The target was a RelE/StbE family mRNA interferase toxin of a type II toxin-antitoxin system from the Parcubacteria group.

Target sequence: MVRPIRRVDTSARFEKEFRRLAKHLQKLAEKKDAVFRADAFHPSLETHKLGGALKDDWAYSVNQQYRVHFYFADDHTVVYVSIGTHEIYK

Starting nanobody, numbered sequentially along the chain: QVQLVESGGGLVQAGDSLRLSCAASGRTSSVVYMGWFRQAPGKERERVASIILDTGLTDYADSVKGRFTISRDNAKRTLYLQMNTLKPEDTAVYYCAAYSFGGNQYWGQGTQVTVSS

A model of the two together, with the target as the first chain:
């Protein structure tokens, strides 16, 4: 249940999408990032595996609408792929 | 920059209680998450208890639920871990940790807790 993340890498897509968020969403995403790094499966994140073509990837919630799409590069390293509404992977 | 200083560790008997303290100083306004972690010899460091500072949401490892309580005194910028009904398996070095905006993490020096039968 507890998985401390030592390193987070970001894709160019994630960086672009993050910069386009409203400031309050950027702050909320940064708050969730801090929790995620401490415990990737913290209950407040609702971290879950994605299905279908993305079956090896994961997401966690920033709020009801916004999520971070990521994958594990190893047990303690993740790559953030995208941030946006949950429809970015439907 | 955040500095964390733990205190309150020691040698106690099984069944005893102990309270750990973690004094935080520096630029603590950016801290989002604080927690207690422990590491026994030959084992990986594990999360014991956590608190998300703005909501007060706490979470505990299954092995300590009902026995340990995390709390915070905002005025003193101090994190506490109340440890009741201590068991020999609680023997470890206990660390205070803080995670902040921007992905920075800060750790205390650790305090030894030893529980004898």
């Amino acid at each position: 249940m507890v998985r401390p993340i030592r390193r987070v890498d970001t894709s160019a897509r994630f960086e672009k999408e993050f910069r386009r968020l409203a400031k309050h969403l950027q702050k909320l995403a940064e708050k969730k990032d801090a929790v995620f790094r401490a415990d990737a499966f913290h209950p407040s994140l609702e971290t879950h595996k994605l299905g279908g073509a993305l079956k090896d990837d994961w997401a966690y919630s920033v709020n009801q609408q916004y999520r971070v799409h990521f994958y594990f590069a190893d047990d303690h390293t993740v790559v953030y792929v995208s941030i946006g509404t949950h429809e970015i992977y439907k | 920059q955040v500095q964390l200083v733990e205190s309150g560790g020691g040698l106690v008997q099984a069944g005893d209680s102990l309270r750990l303290s973690c004094a935080a100083s520096g630029r603590t306004s950016s801290v989002v998450y604080m927690g207690w972690f422990r590491q026994a010899p030959g084992k990986e460091r594990e999360r014991v208890a956590s608190i998300i500072l703005d909501t007060g949401l706490t979470d505990y490892a299954d092995s300590v639920k009902g026995r340990f309580t995390i709390s915070r005194d905002n005025a003193k910028r101090t994190l506490y871990l109340q440890m009741n009904t201590l068991k020999p398996e609680d023997t470890a070095v206990y660390y205070c940790a803080a995670y902040s905006f921007g992905g920075n993490q800060y750790w205390g020096q650790g305090t030894q807790v030893t529980v004898s039968s």

All structures and binding outcomes here were computed, not measured.

Swapping in S100T made the nanobody a far weaker predicted binder than the template, the best design so far. Ser100 in CDR3 had only grazed Ala34 on a target helix, and with threonine no reliable complex was modelled. The added methyl branch may have strained the loop, since so slight a contact explained little.

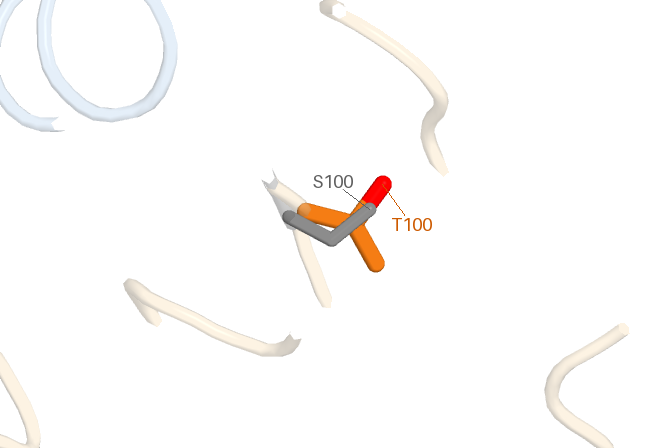
S100T, with no target residue near enough to draw; close-ups show the old side chain in gray, the new in orange and target residues in blue. Throughout, dashed lines are the polar contacts of just the one model drawn; the discussion ignores those that don't recur across predictions.

V32N seemed to diminish predicted affinity sharply. Val32 in CDR1 had rested against the target's Lys31 and Ala34, whereas the asparagine variant found no dependable binding position. A polar amide was probably a poor partner for alanine's methyl group and lysine's hydrocarbon stem.

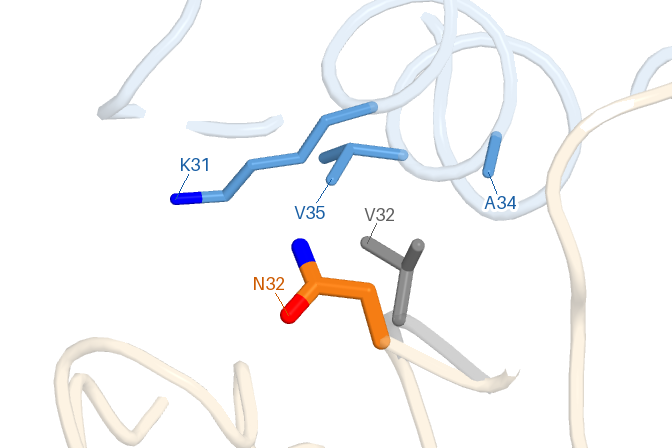
V32N overlaid on the earlier design's pose, with target Lys31, Ala34 and Val35.

The modelled interaction of the F101V variant gained greatly in strength over the template. Phenylalanine and valine at this CDR3 position both lay against the target's Glu30 and Lys31, so the contacts alone did not explain the gain. A compact aliphatic group may have fitted beside these long, charged side chains more easily than a rigid ring. This variant became the template.

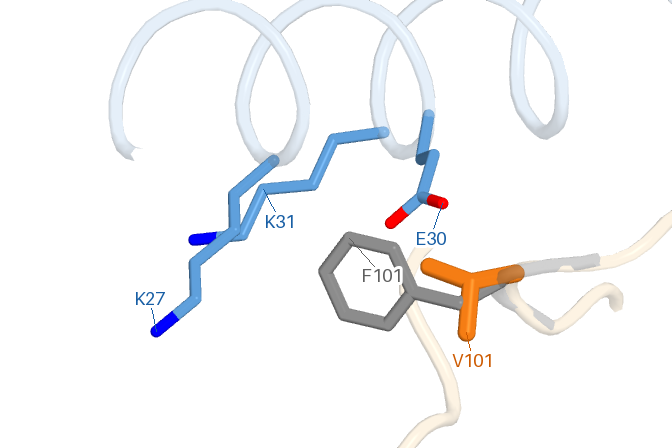
F101V with target Lys27, Glu30 and Lys31.

V32T greatly weakened predicted affinity for the target. Threonine kept this CDR1 position's contact with target Lys31 but lost the one with Ala34. Because threonine is nearly valine's shape, with a hydroxyl replacing one methyl, the result suggested that the site needed nonpolar character as well as fit.

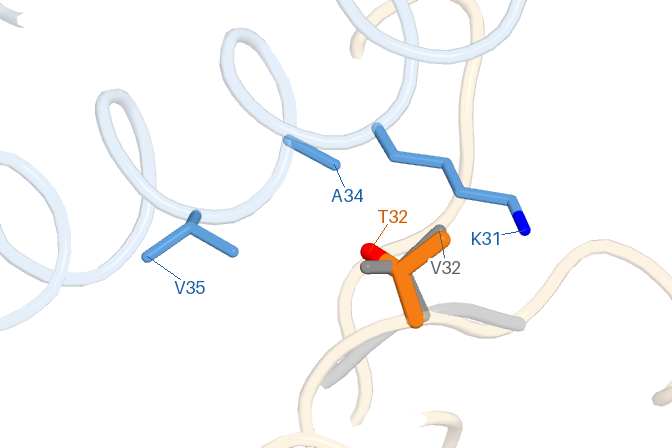
V32T with target Lys31, Ala34 and Val35.

In the double mutant V32I and Y33R, computed target binding was severely diminished. In the template's CDR1, Val32 had touched target Lys31 and Ala34, and Tyr33 had covered target Ala38; the variant gave no credible pose. Isoleucine added bulk and arginine replaced an aromatic face with a charge, but their effects could not be separated.

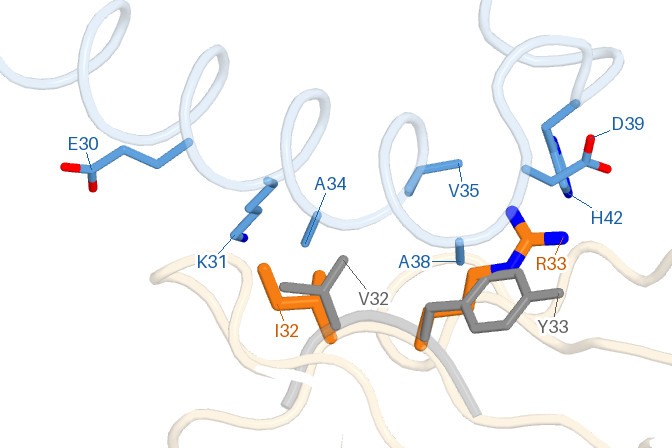
V32I and Y33R overlaid on the earlier design's pose, with target Glu30, Lys31, Ala34, Val35, Ala38, Asp39 and His42.

Binding was evaluated for Y99F, which was predicted to help. Tyr99 in CDR3 had leaned on the target's Arg37 and Ala38, and phenylalanine kept both contacts while also reaching Ala34. Removing the hydroxyl probably let the ring settle better on this alanine-rich stretch of helix. The mutation joined F101V in the template.

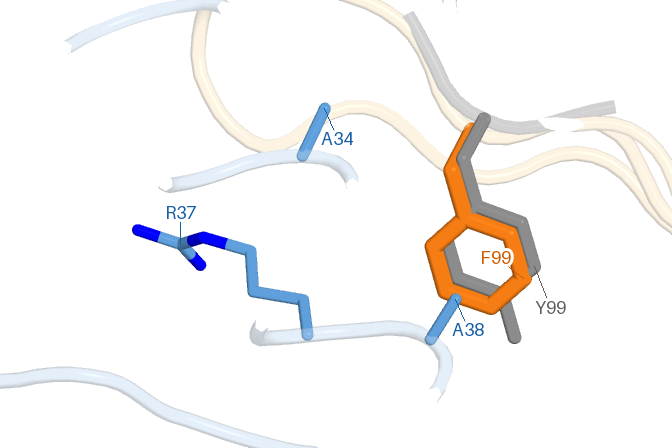
Y99F with target Ala34, Arg37 and Ala38.

With V101L swapped in, the nanobody was expected to bind much like the template. Leucine met the same target residues from CDR3 as valine, Glu30 and Lys31. The site apparently accepted a somewhat longer aliphatic side chain without rewarding it, and valine stayed.

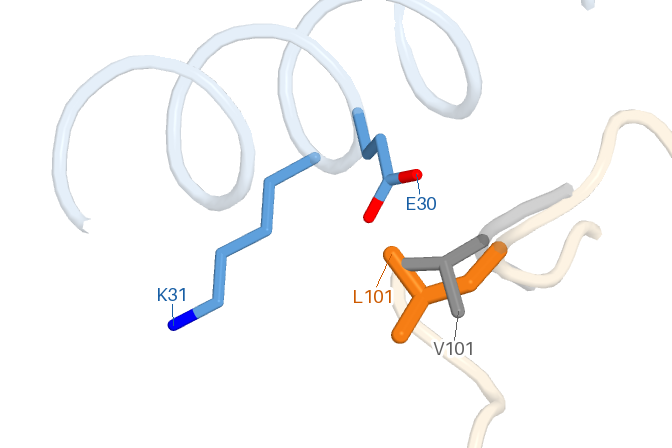
V101L with target Glu30 and Lys31.

Y33K appeared to cut modelled affinity steeply. Tyr33 in CDR1 had lain over target Ala38, and with lysine the complex could not be placed with confidence. A flexible, charged chain was probably no substitute for a broad ring. Arginine may have done similar harm in the earlier double mutant, leaving the effect of V32I unknown.

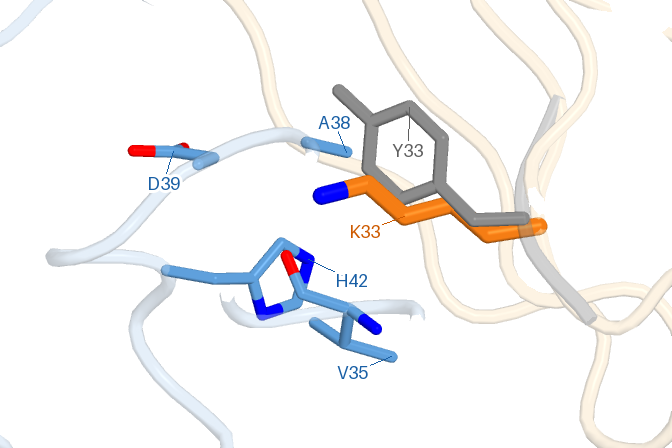
Y33K overlaid on the earlier design's pose, with target Val35, Ala38, Asp39 and His42.

The variant combining F99Y and S100D lost much of the template's predicted binding strength. Restoring tyrosine in CDR3 kept the contacts with target Arg37 and Ala38 but gave up Ala34, while Asp100, like serine, only brushed that alanine. The reversal undid an earlier gain, and a charge beside a nonpolar spot may have added to the cost, though aspartate was not tested alone.

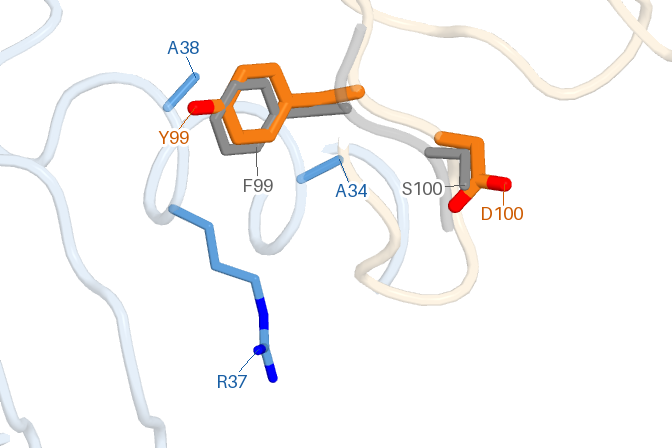
F99Y and S100D with target Ala34, Arg37 and Ala38.

Together, L57Y and S100Y markedly lowered the affinity computed for the target. Tyr57 in CDR2 touched target His42 as leucine had, and Tyr100 in CDR3 made no more of target Ala34 than serine had. Meanwhile, the nanobody's Val101 lost its contact with target Lys31. The added bulk may have shifted CDR3, but neither mutation could be singled out.

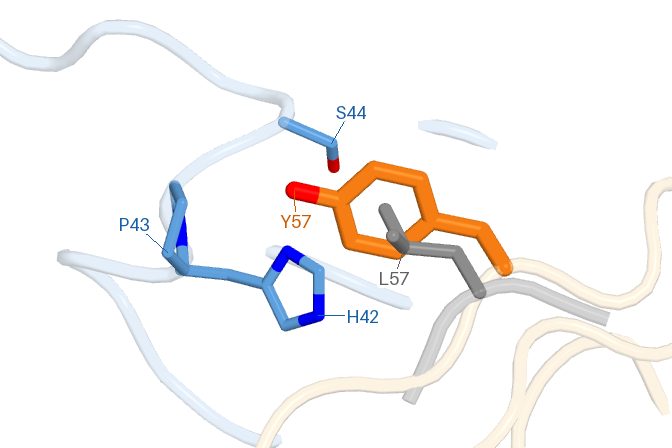
L57Y with target His42, Pro43 and Ser44.

For mutant S50N, predicted target binding was diminished. Ser50 in CDR2 had scarcely reached His42 in a target loop, and asparagine formed a hydrogen bond to it. The new bond evidently did not pay for the change, perhaps because the larger amide had to shed water or crowded its neighbours.

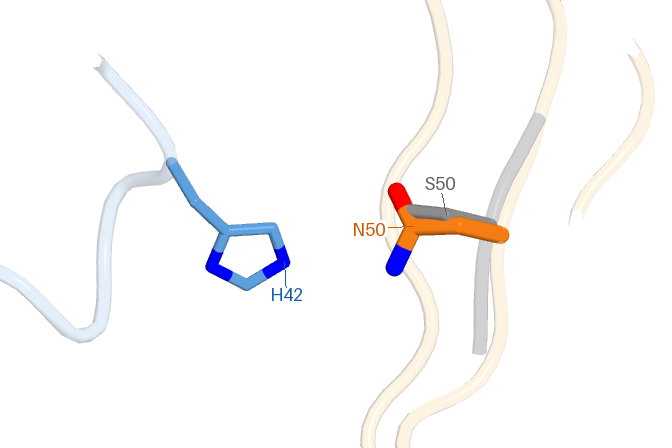
S50N with target His42.

Binding was assessed for D54E with D59N, a pair that helped in the prediction. In CDR2, Glu54 preserved the salt bridge that aspartate had made with target Lys31. Asn59 still sat against target Pro43 but no longer held a negative charge near target Asp39. Relief of that repulsion was a plausible explanation, although the longer reach of glutamate could also have mattered. Both mutations entered the template.

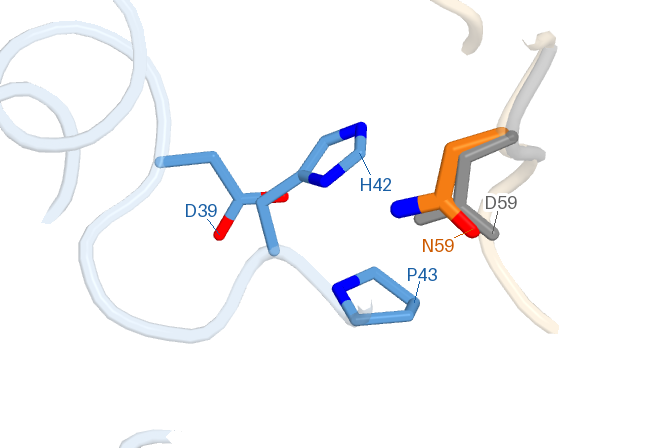
D59N with target Asp39, His42 and Pro43.

Introducing G103E produced a much weaker binder in the model. Gly103 in CDR3 had made only glancing contact with target Asp33 and Arg37, and glutamate pressed against Arg37 and formed a salt bridge with it. However, the nanobody's Gln105 lost its hydrogen bond to the backbone of target Ile5. The loop may have needed glycine's flexibility or small size more than an extra ion pair.

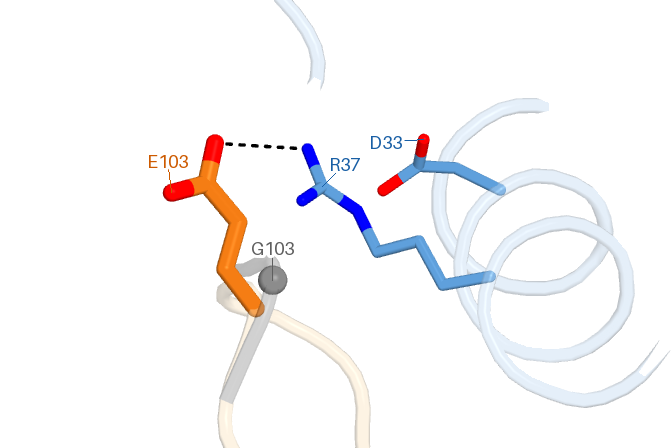
G103E with target Asp33 and Arg37.

V101F seemed to reduce predicted affinity substantially. The restored CDR3 phenylalanine contacted target Glu30 and Lys31 just as valine did, so the contacts again gave no explanation. With valine and leucine performing alike, the result reinforced the inference that this site preferred an aliphatic group to an aromatic ring.

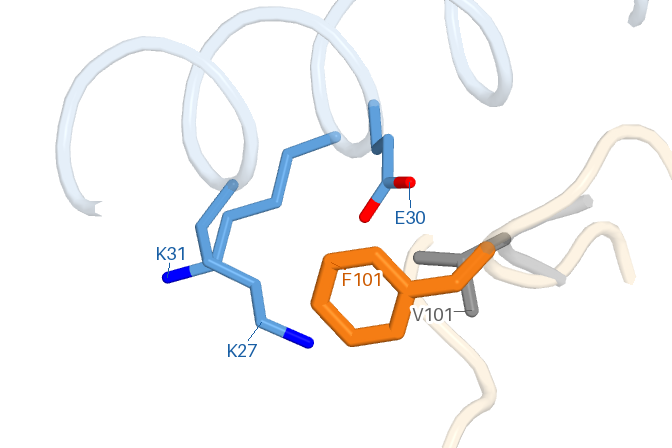
V101F with target Lys27, Glu30 and Lys31.

The computed interaction of the I52A variant fell far short of the template's. Ile52 in CDR2 had nestled against target Val35 and His42, and no convincing complex emerged with alanine. Trimming the side chain to a methyl probably removed a hydrophobic anchor spanning the target's helix and the adjoining loop.

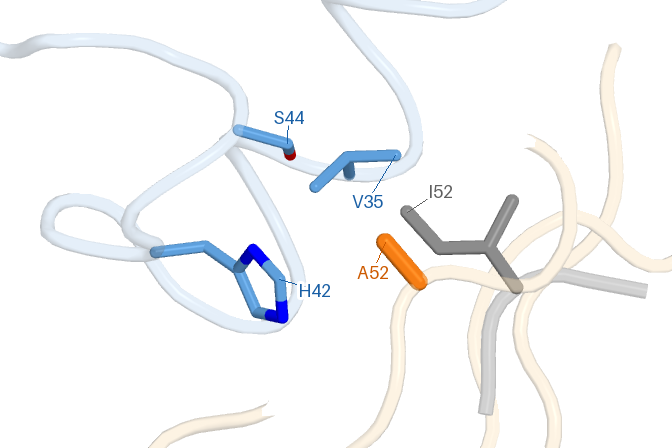
I52A with target Val35, His42 and Ser44.

S50P heavily weakened predicted affinity for the target. This CDR2 position traded a faint contact with target His42 for an equally faint one with target Asp39, which also gained a contact with the nanobody's Tyr33 and a hydrogen bond from its Asn59. Those additions did not account for the loss. Proline restricts the backbone and lacks an amide hydrogen, so it may have distorted the strand leading into the loop.

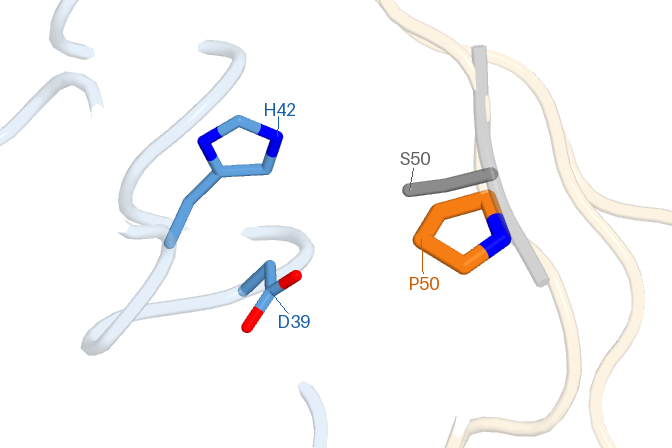
S50P with target Asp39 and His42.

In mutant S100G, modelled target binding was essentially preserved. Glycine skimmed target Ala34 much as serine had, suggesting that the hydroxyl contributed little. Since every variant with a larger residue at this CDR3 position had fared badly, smallness appeared to be what counted. The template kept serine.

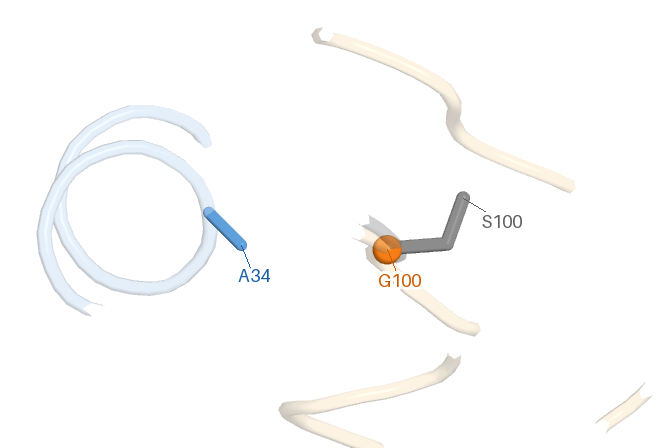
S100G with target Ala34.

The best design overall carried D54E, D59N, Y99F and F101V. It had a confidently modelled interface and was predicted to bind far better than the starting nanobody.

Final sequence: QVQLVESGGGLVQAGDSLRLSCAASGRTSSVVYMGWFRQAPGKERERVASIILETGLTNYADSVKGRFTISRDNAKRTLYLQMNTLKPEDTAVYYCAAFSVGGNQYWGQGTQVTVSS

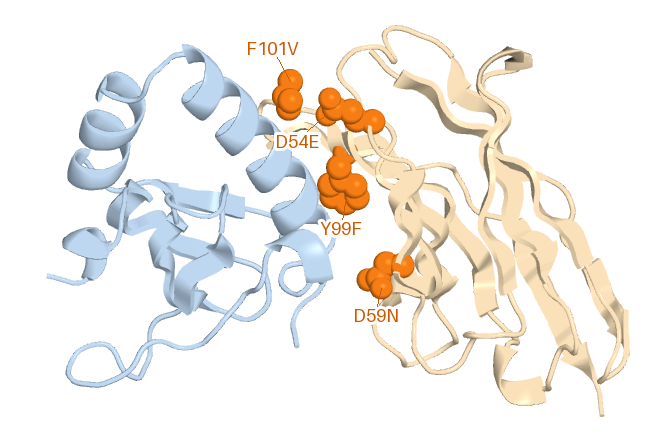
The final complex, with the target in pale blue, the nanobody in pale orange and the side chains that differ from the start as orange spheres.

The predictions favored a binder that covered the target's helix from Glu30 to Ala38 with well-fitted, largely nonpolar side chains. On the nanobody, that meant valine at 32, the tyrosine ring at 33, phenylalanine at 99 and valine or leucine at 101, with isoleucine at 52 spanning target Val35 and His42. Around this core, they favored the pairing of Glu54, bridging to target Lys31, with a neutral Asn59 near target Asp39. The final model also placed the nanobody's Arg47 in a salt bridge with target Asp39, its Leu57 against target His42, its Phe37, Phe99 and Trp107 against target Pro4, and its Gln105 in a hydrogen bond with the target's Ile5 backbone, though these contacts were not tested individually.

The predictions disfavored polar replacements at nanobody position 32, a positive charge at 33, truncation at 52 and phenylalanine at 101. They favored staying small where the binder hardly met the target, with serine at 50, serine or glycine at 100 and glycine at 103. At 50 and 103, even a new hydrogen bond or salt bridge came with weaker predicted binding.